Scientist: The target is a DUF305 domain-containing protein from Acidiphilium, possibly one domain of it. Target sequence: MMQAMDHMDHAMAAAPMNGDPDHDFLSMMIPHHQGAIEMAKLILLYGKNVHIRNLAEGIIAEQENEIQIMRHWLAMMPPVTHP
The binder is an 83-residue minibinder, and it is the first baseline. Starting binder: SRRRKRREARRERRELERIRERLEGISPIFVAVVDADKRTIDRGLEALEGVPDDEENEDEVPFALALIIFLARFTTRPLRRYL

A model of the two together, with the target as the first chain:
């Protein structure tokens, strides 16, 4: 889990930035949500408690949907830098 | 450990709420992402409250709490630069 957080920190630091706060935030949040999915998948891999596994499945689905929405928002944004 | 993790998760959730309140009027995108993460976190905390404290669930609850803490902490962390 700690190493997954380190990988995610590097991905967030390397996220594309153009100075637009909305763009830059979305670019950072996509790898953050991907990291949450990775951690939830570890719960499914090793976890036995059905309620905790159900929670992990729900988190994966919610985070995948959020990533799709965030990517859609990024695609609709102008590609130019804003002051 | 389990009690400590629950306290830590609730502390991070309160910090997220404080940040969320300051975002009003700054960015609808920030608000939308934070509100989605708040729903995930609140659902997770409620689900984990109902899991019995027994040895059969060994470290599963603390592991799931670590994911909740991760969600709360890394949602608020990128936003501090805009507040």
């Amino acid at each position: 889990m700690m190493q997954a957080m380190d990988h995610m920190d590097h991905a967030m630091a390397a996220a594309p930035m153009n100075g637009d706060p909305d763009h830059d935030f979305l670019s950072m949040m996509i790898p953050h949500h991907q990291g949450a999915i990775e951690m939830a998948k570890l719960i499914l891999l090793y976890g036995k408690n059905v309620h905790i596994r159900n929670l992990a499945e729900g988190i994966i689905a919610e985070q995948e949907n959020e990533i799709q929405i965030m990517r859609h928002w990024l695609a609709m944004m102008p590609p130019v830098t804003h002051p | 450990s389990r009690r400590r993790k629950r306290r830590e998760a609730r502390r991070e959730r309160r910090e997220l709420e404080r940040i969320r309140e300051r975002l009003e009027g700054i960015s609808p995108i920030f608000v939308a992402v934070v509100d989605a993460d708040k729903r995930t976190i609140d659902r997770g905390l409620e689900a984990l409250e109902g899991v019995p404290d027994d040895e059969e669930n060994e470290d599963e609850v603390p592991f799931a709490l670590a994911l909740i803490i991760f969600l709360a902490r890394f949602t608020t962390r990128p936003l501090r630069r805009y507040l």
What does the site look like?

Colleague: It is mostly helical and rich in greasy side chains: the target's Met5, Met8, Phe25, Met29, Ala36, Met39, Ile43, Ile52, Leu55 and Ile59. Polar groups break it up, notably Asp22, His32, His33, Glu62 and Glu66, and a loop runs through Gly47, Lys48 and Asn49. The binder covers it with its second and third helices and the loop between them. Everything here, structures and outcomes alike, is a model's prediction that no experiment has tested.

Scientist: Start with F70L, on the binder's third helix. What happens?

Colleague: The modelled interaction stays about the same, so the baseline is unchanged. Phe70 packs against the target's Met5, Met8, His32, Gly35, Ala36 and Met39, while Leu70 keeps only Met5 and Met39. Leucine is smaller but still greasy, which may be enough here. The binder's Phe74 also picks up a contact with Asp9.

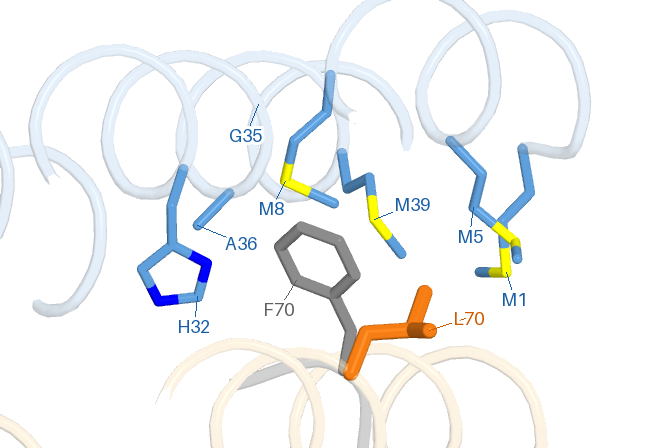
Close-up of F70L, with the old side chain gray, the new one orange and the target's residues, including Met5, Met8, His32 and Met39, blue. These views use one predicted model apiece and draw its polar contacts as dashes; the discussion ignores those that don't recur across predictions.

Scientist: Next is R77K, further along the same helix. Does swapping one positive charge for another matter?

Colleague: Hardly: the predicted strength is level with the baseline, which stays. Arg77 forms a salt bridge with the target's Asp9, and Lys77 makes no lasting contact. The binder's Ala66 also loses Met1. This salt bridge seems to add little in the model.

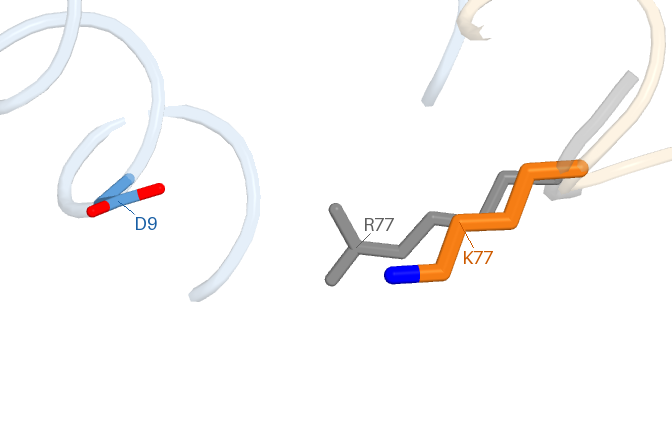
Close-up of R77K, with the target's Asp9.

Scientist: What about L67T, in the middle of helix 3?

Colleague: Again there is no real change in the modelled interaction, and the baseline carries on. Leu67 reaches the target's Ala36, Met39, Ala40 and Ile59; the smaller, more polar Thr67 holds only Met39. The binder's Leu71 loses Ala36 too. The contacts alone would suggest a loss, so they don't explain this result.

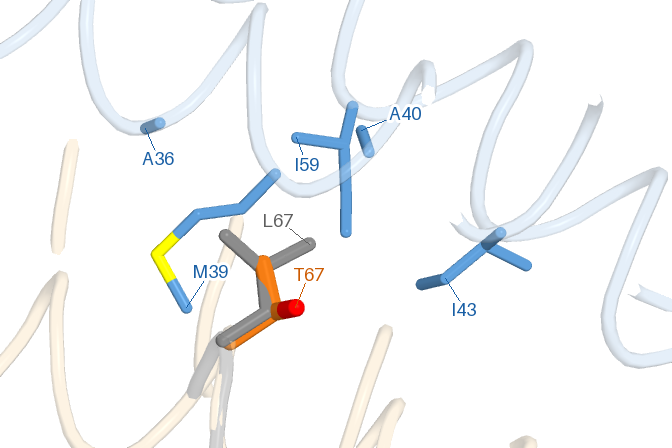
Close-up of L67T, with the target's Ala36, Met39, Ala40, Ile43 and Ile59.

Scientist: And L71R, one helical turn further on?

Colleague: The modelled interaction gets much weaker, so this design is dropped. Leu71 packs on the target's Ala36, whereas the model cannot place Arg71 with any confidence. A likely reason is that a long, charged side chain is a poor substitute for a greasy one beside alanine.

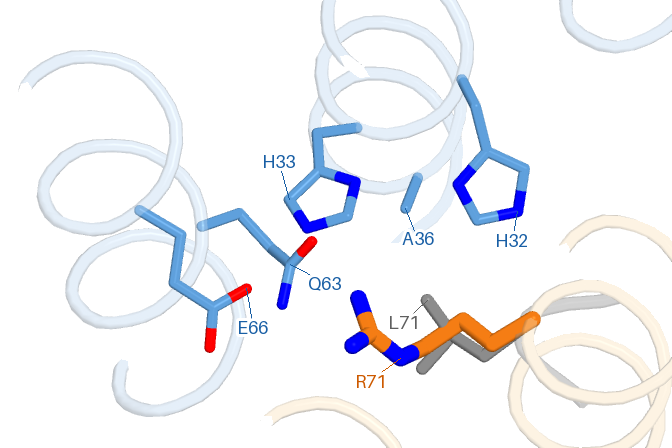
Close-up of L71R, with the target's His32, His33, Ala36, Gln63 and Glu66.

Scientist: Now F74G, also on helix 3. Does the design hold up without that ring?

Colleague: It does better: the modelled interaction gets stronger, and F74G becomes part of the baseline. Phe74 packs on the target's Met5 and His32, while Gly74 has only slight contact with Met12, Met29 and His32. In exchange, the backbone of the binder's Leu71 hydrogen-bonds to His32, and Pro78 gains Met29. Perhaps losing the bulky ring lets its neighbours fit better.

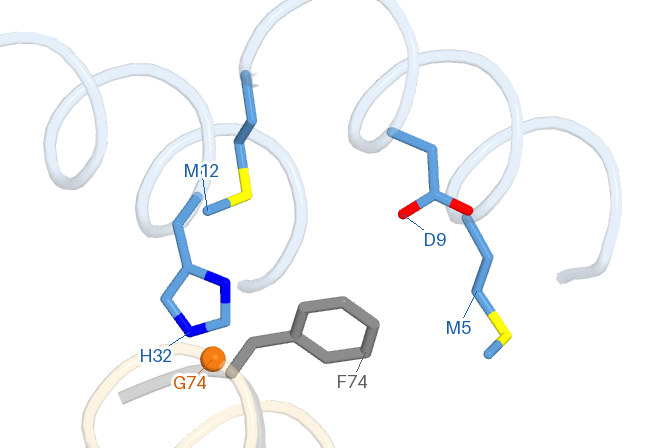
Close-up of F74G, with the target's Met5, Asp9, Met12 and His32.

Scientist: On that new baseline, T75A changes the very next residue. What does it do?

Colleague: The modelled interaction gets weaker, and the baseline stays put. Thr75 makes only light contact with the target's Phe25, Met29 and His32, and Ala75 keeps just the first two. The Leu71 backbone bond to His32 and the Pro78 contact with Met29 both disappear, which may account for the drop.

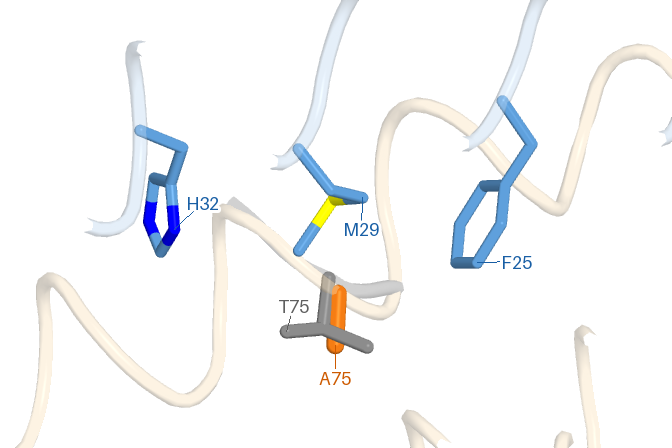
Close-up of T75A, with the target's Phe25, Met29 and His32.

Scientist: E58D keeps the charge and shortens the side chain, near the start of helix 3. Is it neutral?

Colleague: No, the modelled interaction becomes far weaker, and the mutation is not kept. Neither Glu58 nor Asp58 holds a steady contact with the target. Elsewhere the binder's Leu48 loses Leu55 and Pro78 loses Met29, but those small losses don't really explain so large a drop.

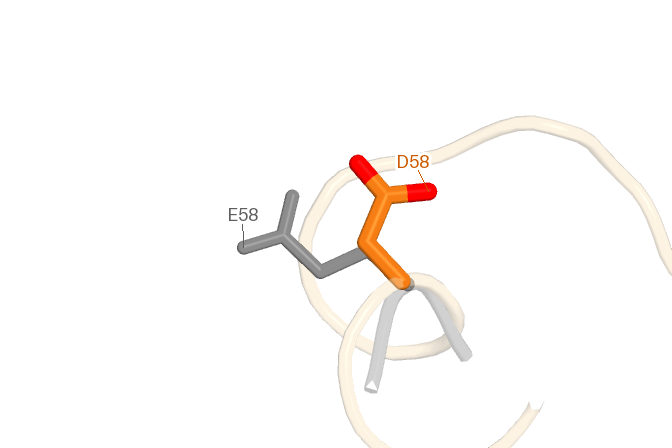
Close-up of E58D, with no target residue close enough to be drawn.

Scientist: Then V51I, in the loop between the two helices?

Colleague: This one weakens the predicted interaction, leaving the baseline as it was. Val51 and Ile51 both pack on the target's Ile52, and the binder's Arg77 even regains its salt bridge with Asp9. Nothing in the contacts accounts for the loss.

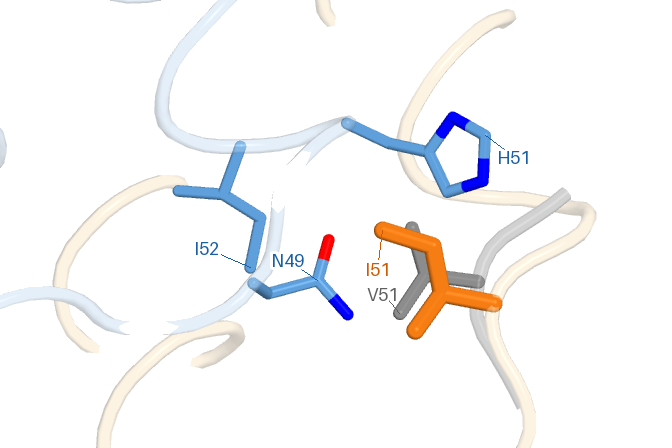
Close-up of V51I, with the target's Asn49, His51 and Ile52.

Scientist: The next design combines four mutations: F30A on helix 2, and E60I, F63R and G74E on helix 3. How does it fare?

Colleague: Much worse; the modelled interaction weakens sharply and none of the four is carried forward. Ala30 keeps the target's Phe25 but loses Pro21. Ile60 gives up the hydrogen bonds Glu60 makes to the backbone of Lys48 and Asn49. Arg63 just grazes Met1 and Ile43, where Phe63 packs firmly on both and on Leu42. Glu74 gains His32, but Leu71's backbone bond to that histidine is lost. A charge in place of Phe63 looks ill-suited to this greasy patch, though the blame can't be divided among the four.

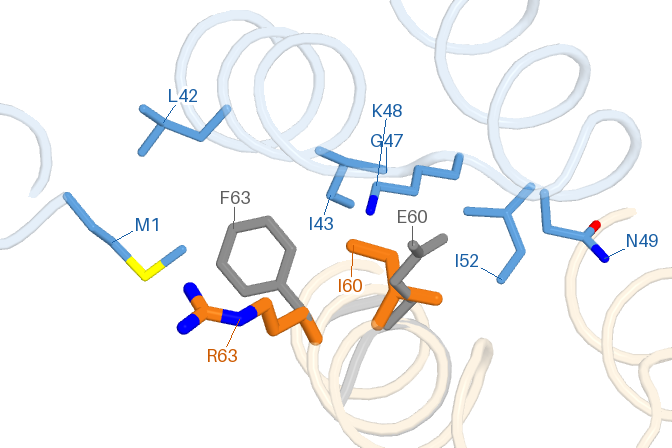
Close-up of E60I and F63R, with the target's Met1, Leu42, Ile43, Gly47, Lys48, Asn49 and Ile52.

Scientist: Another group of four: D37Q on helix 2, with N57T, I68L and T75A on helix 3. What now?

Colleague: The modelled interaction strengthens, and all four mutations join the baseline. Asp37 hydrogen-bonds to the target's His33; Gln37 packs on His33 and hydrogen-bonds to Gln63 instead. Thr57 packs on Asn49, which Asn57 merely brushes. Position 68 stays in faint contact with Ile59. The binder's Val33 gains Met29 and Thr40 gains Ile59, while Leu71's bond to His32 and Pro78's contact with Met29 go. T75A alone weakens the previous baseline, so the gain probably comes from the other three or from the combination.

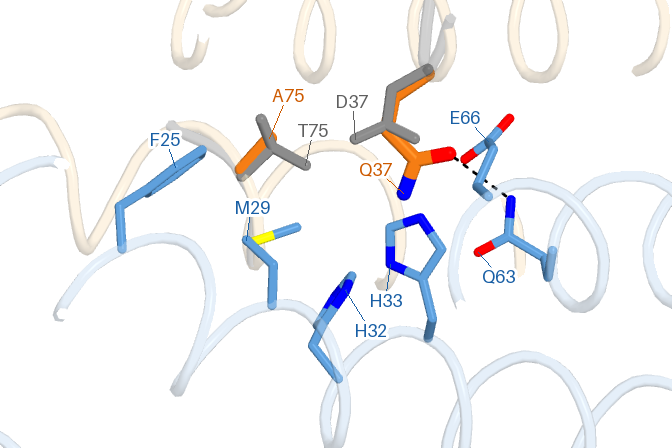
Close-up of D37Q and T75A, with the target's Phe25, Met29, His32, His33, Gln63 and Glu66.

Scientist: From there, A47V adds a little bulk on helix 2. Is that useful?

Colleague: It makes no clear difference to the predicted strength, so the baseline remains. Ala47 has no steady contact, while Val47 packs on the target's His51 and Leu55. Against that, the binder's Ala36 loses Glu66 and Gln37 loses its packing on His33, so gains and losses may cancel.

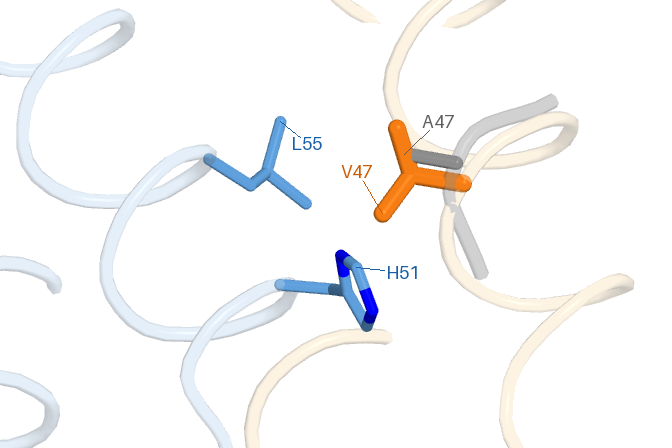
Close-up of A47V, with the target's His51 and Leu55.

Scientist: V51I comes up again, this time on the newer baseline. Same answer?

Colleague: Not quite: here the modelled interaction is about as strong as the baseline's, with no gain to carry forward. Ile51 still packs on the target's Ile52, and the binder's Glu60 loses its packing on Asn49. Valine and isoleucine are similar in character, so a small effect is plausible.

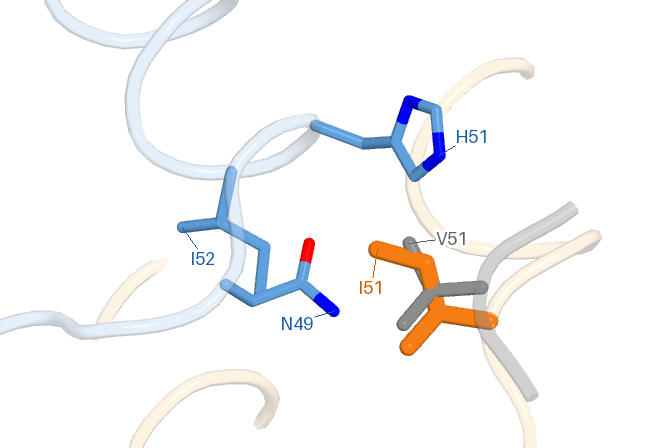
Close-up of V51I on the newer baseline, with the target's Asn49, His51 and Ile52.

Scientist: What does E60P do, near the start of helix 3?

Colleague: It weakens the modelled interaction, and the baseline stands. Glu60 packs on the target's Gly47, Lys48 and Asn49 and hydrogen-bonds to the backbone of the last two. Pro60 has no side chain able to do that and packs on Ile52 instead. Leu48 and Val51 lose Ile52, and Thr57 loses Asn49. Losing the polar link to the loop is a likely cause.

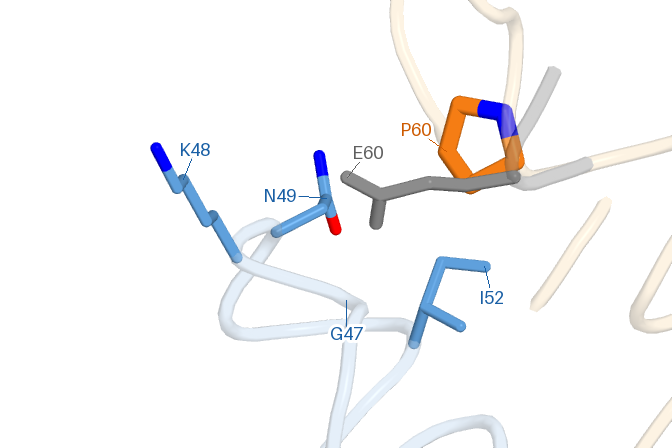
Close-up of E60P, with the target's Gly47, Lys48, Asn49 and Ile52.

Scientist: Now Q37N on helix 2 together with A66R, L67F and G74N on helix 3?

Colleague: The modelled interaction is far weaker, and the whole group is left out. Asn37, a shorter side chain, loses both His33 and Gln63 on the target. Arg66 finds no steady partner. Phe67 keeps all of Leu67's contacts and adds Ile43, and Asn74 packs on Met8. Yet Phe70's backbone bond to His32 is lost, as are Val51's contact with Ile52 and Phe63's with Leu42. Which mutation does the damage can't be told.

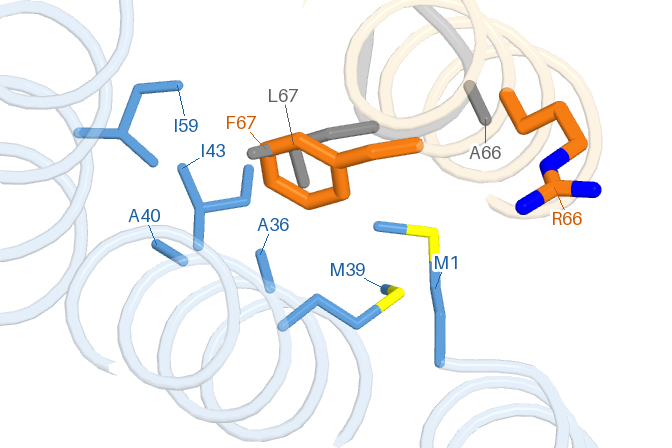
Close-up of L67F and A66R, with the target's Met1, Ala36, Met39, Ala40, Ile43 and Ile59.

Scientist: F63Y adds a hydroxyl to a ring on helix 3. Does it help?

Colleague: Neither help nor harm: the predicted strength is about level, and the baseline is kept. Phe63 packs on the target's Leu42 and Ile43. Tyr63 keeps Ile43, adds Met39 and hydrogen-bonds to that residue's backbone, but Glu60 loses its packing on Asn49. Tyrosine is still aromatic, which may be why it is tolerated.

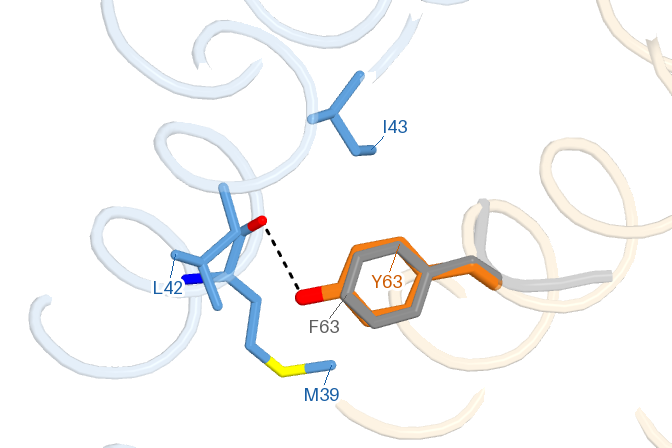
Close-up of F63Y, with the target's Met39, Leu42 and Ile43.

Scientist: G44Y puts a large side chain where helix 2 has none. What follows?

Colleague: A much weaker modelled interaction, so glycine stays in the baseline. Gly44 only skims the target's Leu55, while Tyr44 packs on Leu55 and Ile59 and hydrogen-bonds to Glu62. Its neighbours pay: Gln37 loses packing on His33, Thr40 loses Ile59 and Leu48 loses Ile52. The ring is probably too big for this spot.

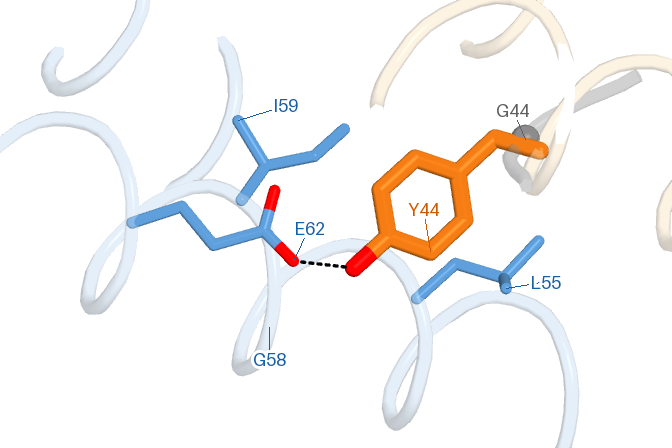
Close-up of G44Y, with the target's Leu55, Gly58, Ile59 and Glu62.

Scientist: Four together again: V33L on helix 2, with F63N, F70A and A75E on helix 3?

Colleague: The modelled interaction gets weaker, and the baseline keeps its own residues. Leu33 trades the target's Met29 for Met70 and Trp73. Asn63 touches Met1 but not Leu42 or Ile43. Ala70 is left with Met39 alone, without Phe70's wide packing or its backbone bond to His32. Glu75 packs on Met29. Losing two aromatic rings from a greasy surface may well matter, but the mutations are not separated.

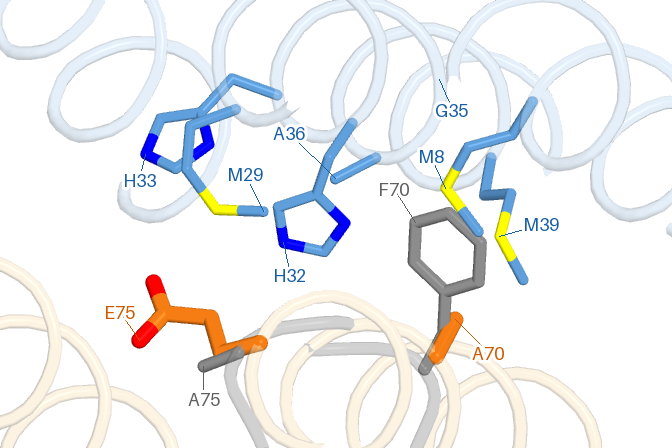
Close-up of F70A and A75E, with the target's Met8, Met29, His32, His33, Gly35, Ala36 and Met39.

Scientist: And G44L, a smaller addition than tyrosine at that glycine?

Colleague: Still a loss: the modelled interaction weakens, though less severely than with G44Y, and the baseline holds. Leu44 packs on the target's Leu55 and Ile59, but the binder's Leu48 loses both Ile52 and Leu55, and Ala36 loses Glu66. Again, added bulk seems to disturb its neighbours.

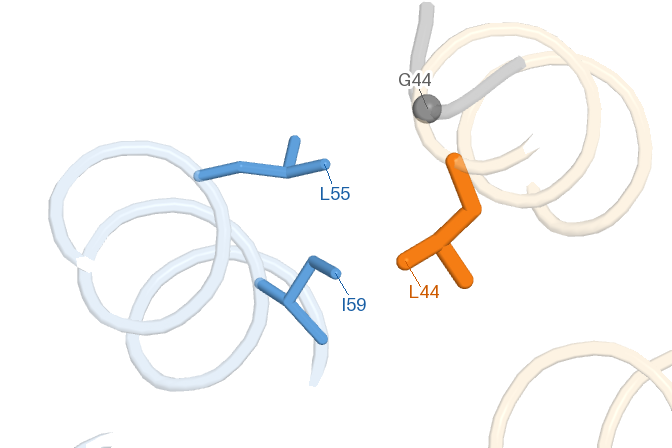
Close-up of G44L, with the target's Leu55 and Ile59.

Scientist: Then L48F, on helix 2?

Colleague: The modelled interaction weakens here too, and Leu48 stays. Both side chains pack on the target's Ile52 and Leu55, so the contacts don't show why. Phenylalanine's greater size may simply fit less well.

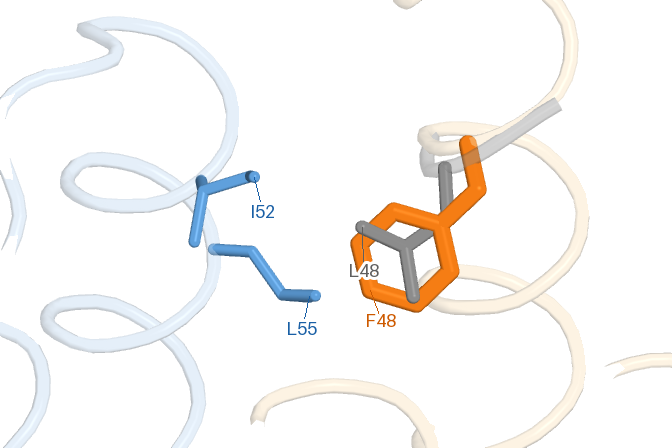
Close-up of L48F, with the target's Ile52 and Leu55.

Scientist: So which design comes out on top?

Colleague: The one carrying F74G, D37Q, N57T, I68L and T75A. Its modelled interaction is much stronger than the starting design's, though whether it really binds is unknown. Best design: SRRRKRREARRERRELERIRERLEGISPIFVAVVDAQKRTIDRGLEALEGVPDDEETEDEVPFALALLIFLARGATRPLRRYL

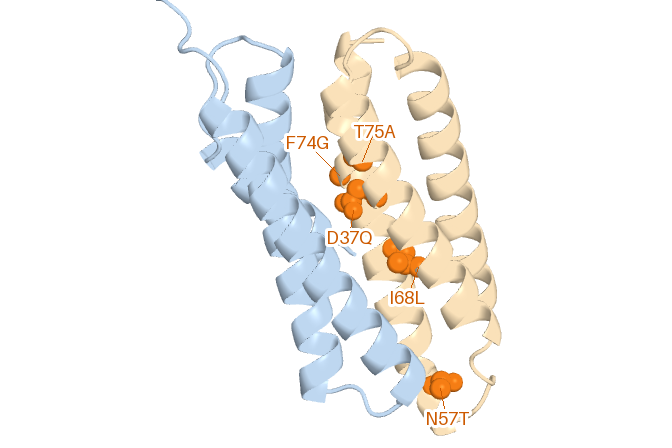
The whole complex, with the target pale blue, the binder pale orange and the side chains that differ from the start as orange spheres.

Scientist: What does this target want from a binder?

Colleague: The predictions favor greasy side chains over the target's methionine-rich helices, but of the right size. Leucine suits position 48 better than phenylalanine. Position 71 does badly with arginine. Position 70 accepts phenylalanine or leucine, and 63 accepts phenylalanine or tyrosine; alanine at 70, and asparagine or arginine at 63, appear only in weaker groups, so they are suspect rather than proven bad. Position 67 even tolerates threonine.

Small residues matter as well. Glycine is favored at 74 over phenylalanine, and at 44 over leucine or tyrosine: new contacts there don't make up for the added bulk.

Among polar positions, Glu60 is worth keeping for its bonds to the Lys48 and Asn49 backbone. Gln37, reaching His33 and Gln63, belongs to a favorable group but is never tested alone. Arg43 pairs with the target's Glu62 throughout, also untested, while the Arg77 salt bridge looks dispensable. Finally, keep Glu58: even aspartate there is predicted to cost a lot, for reasons the contacts don't reveal.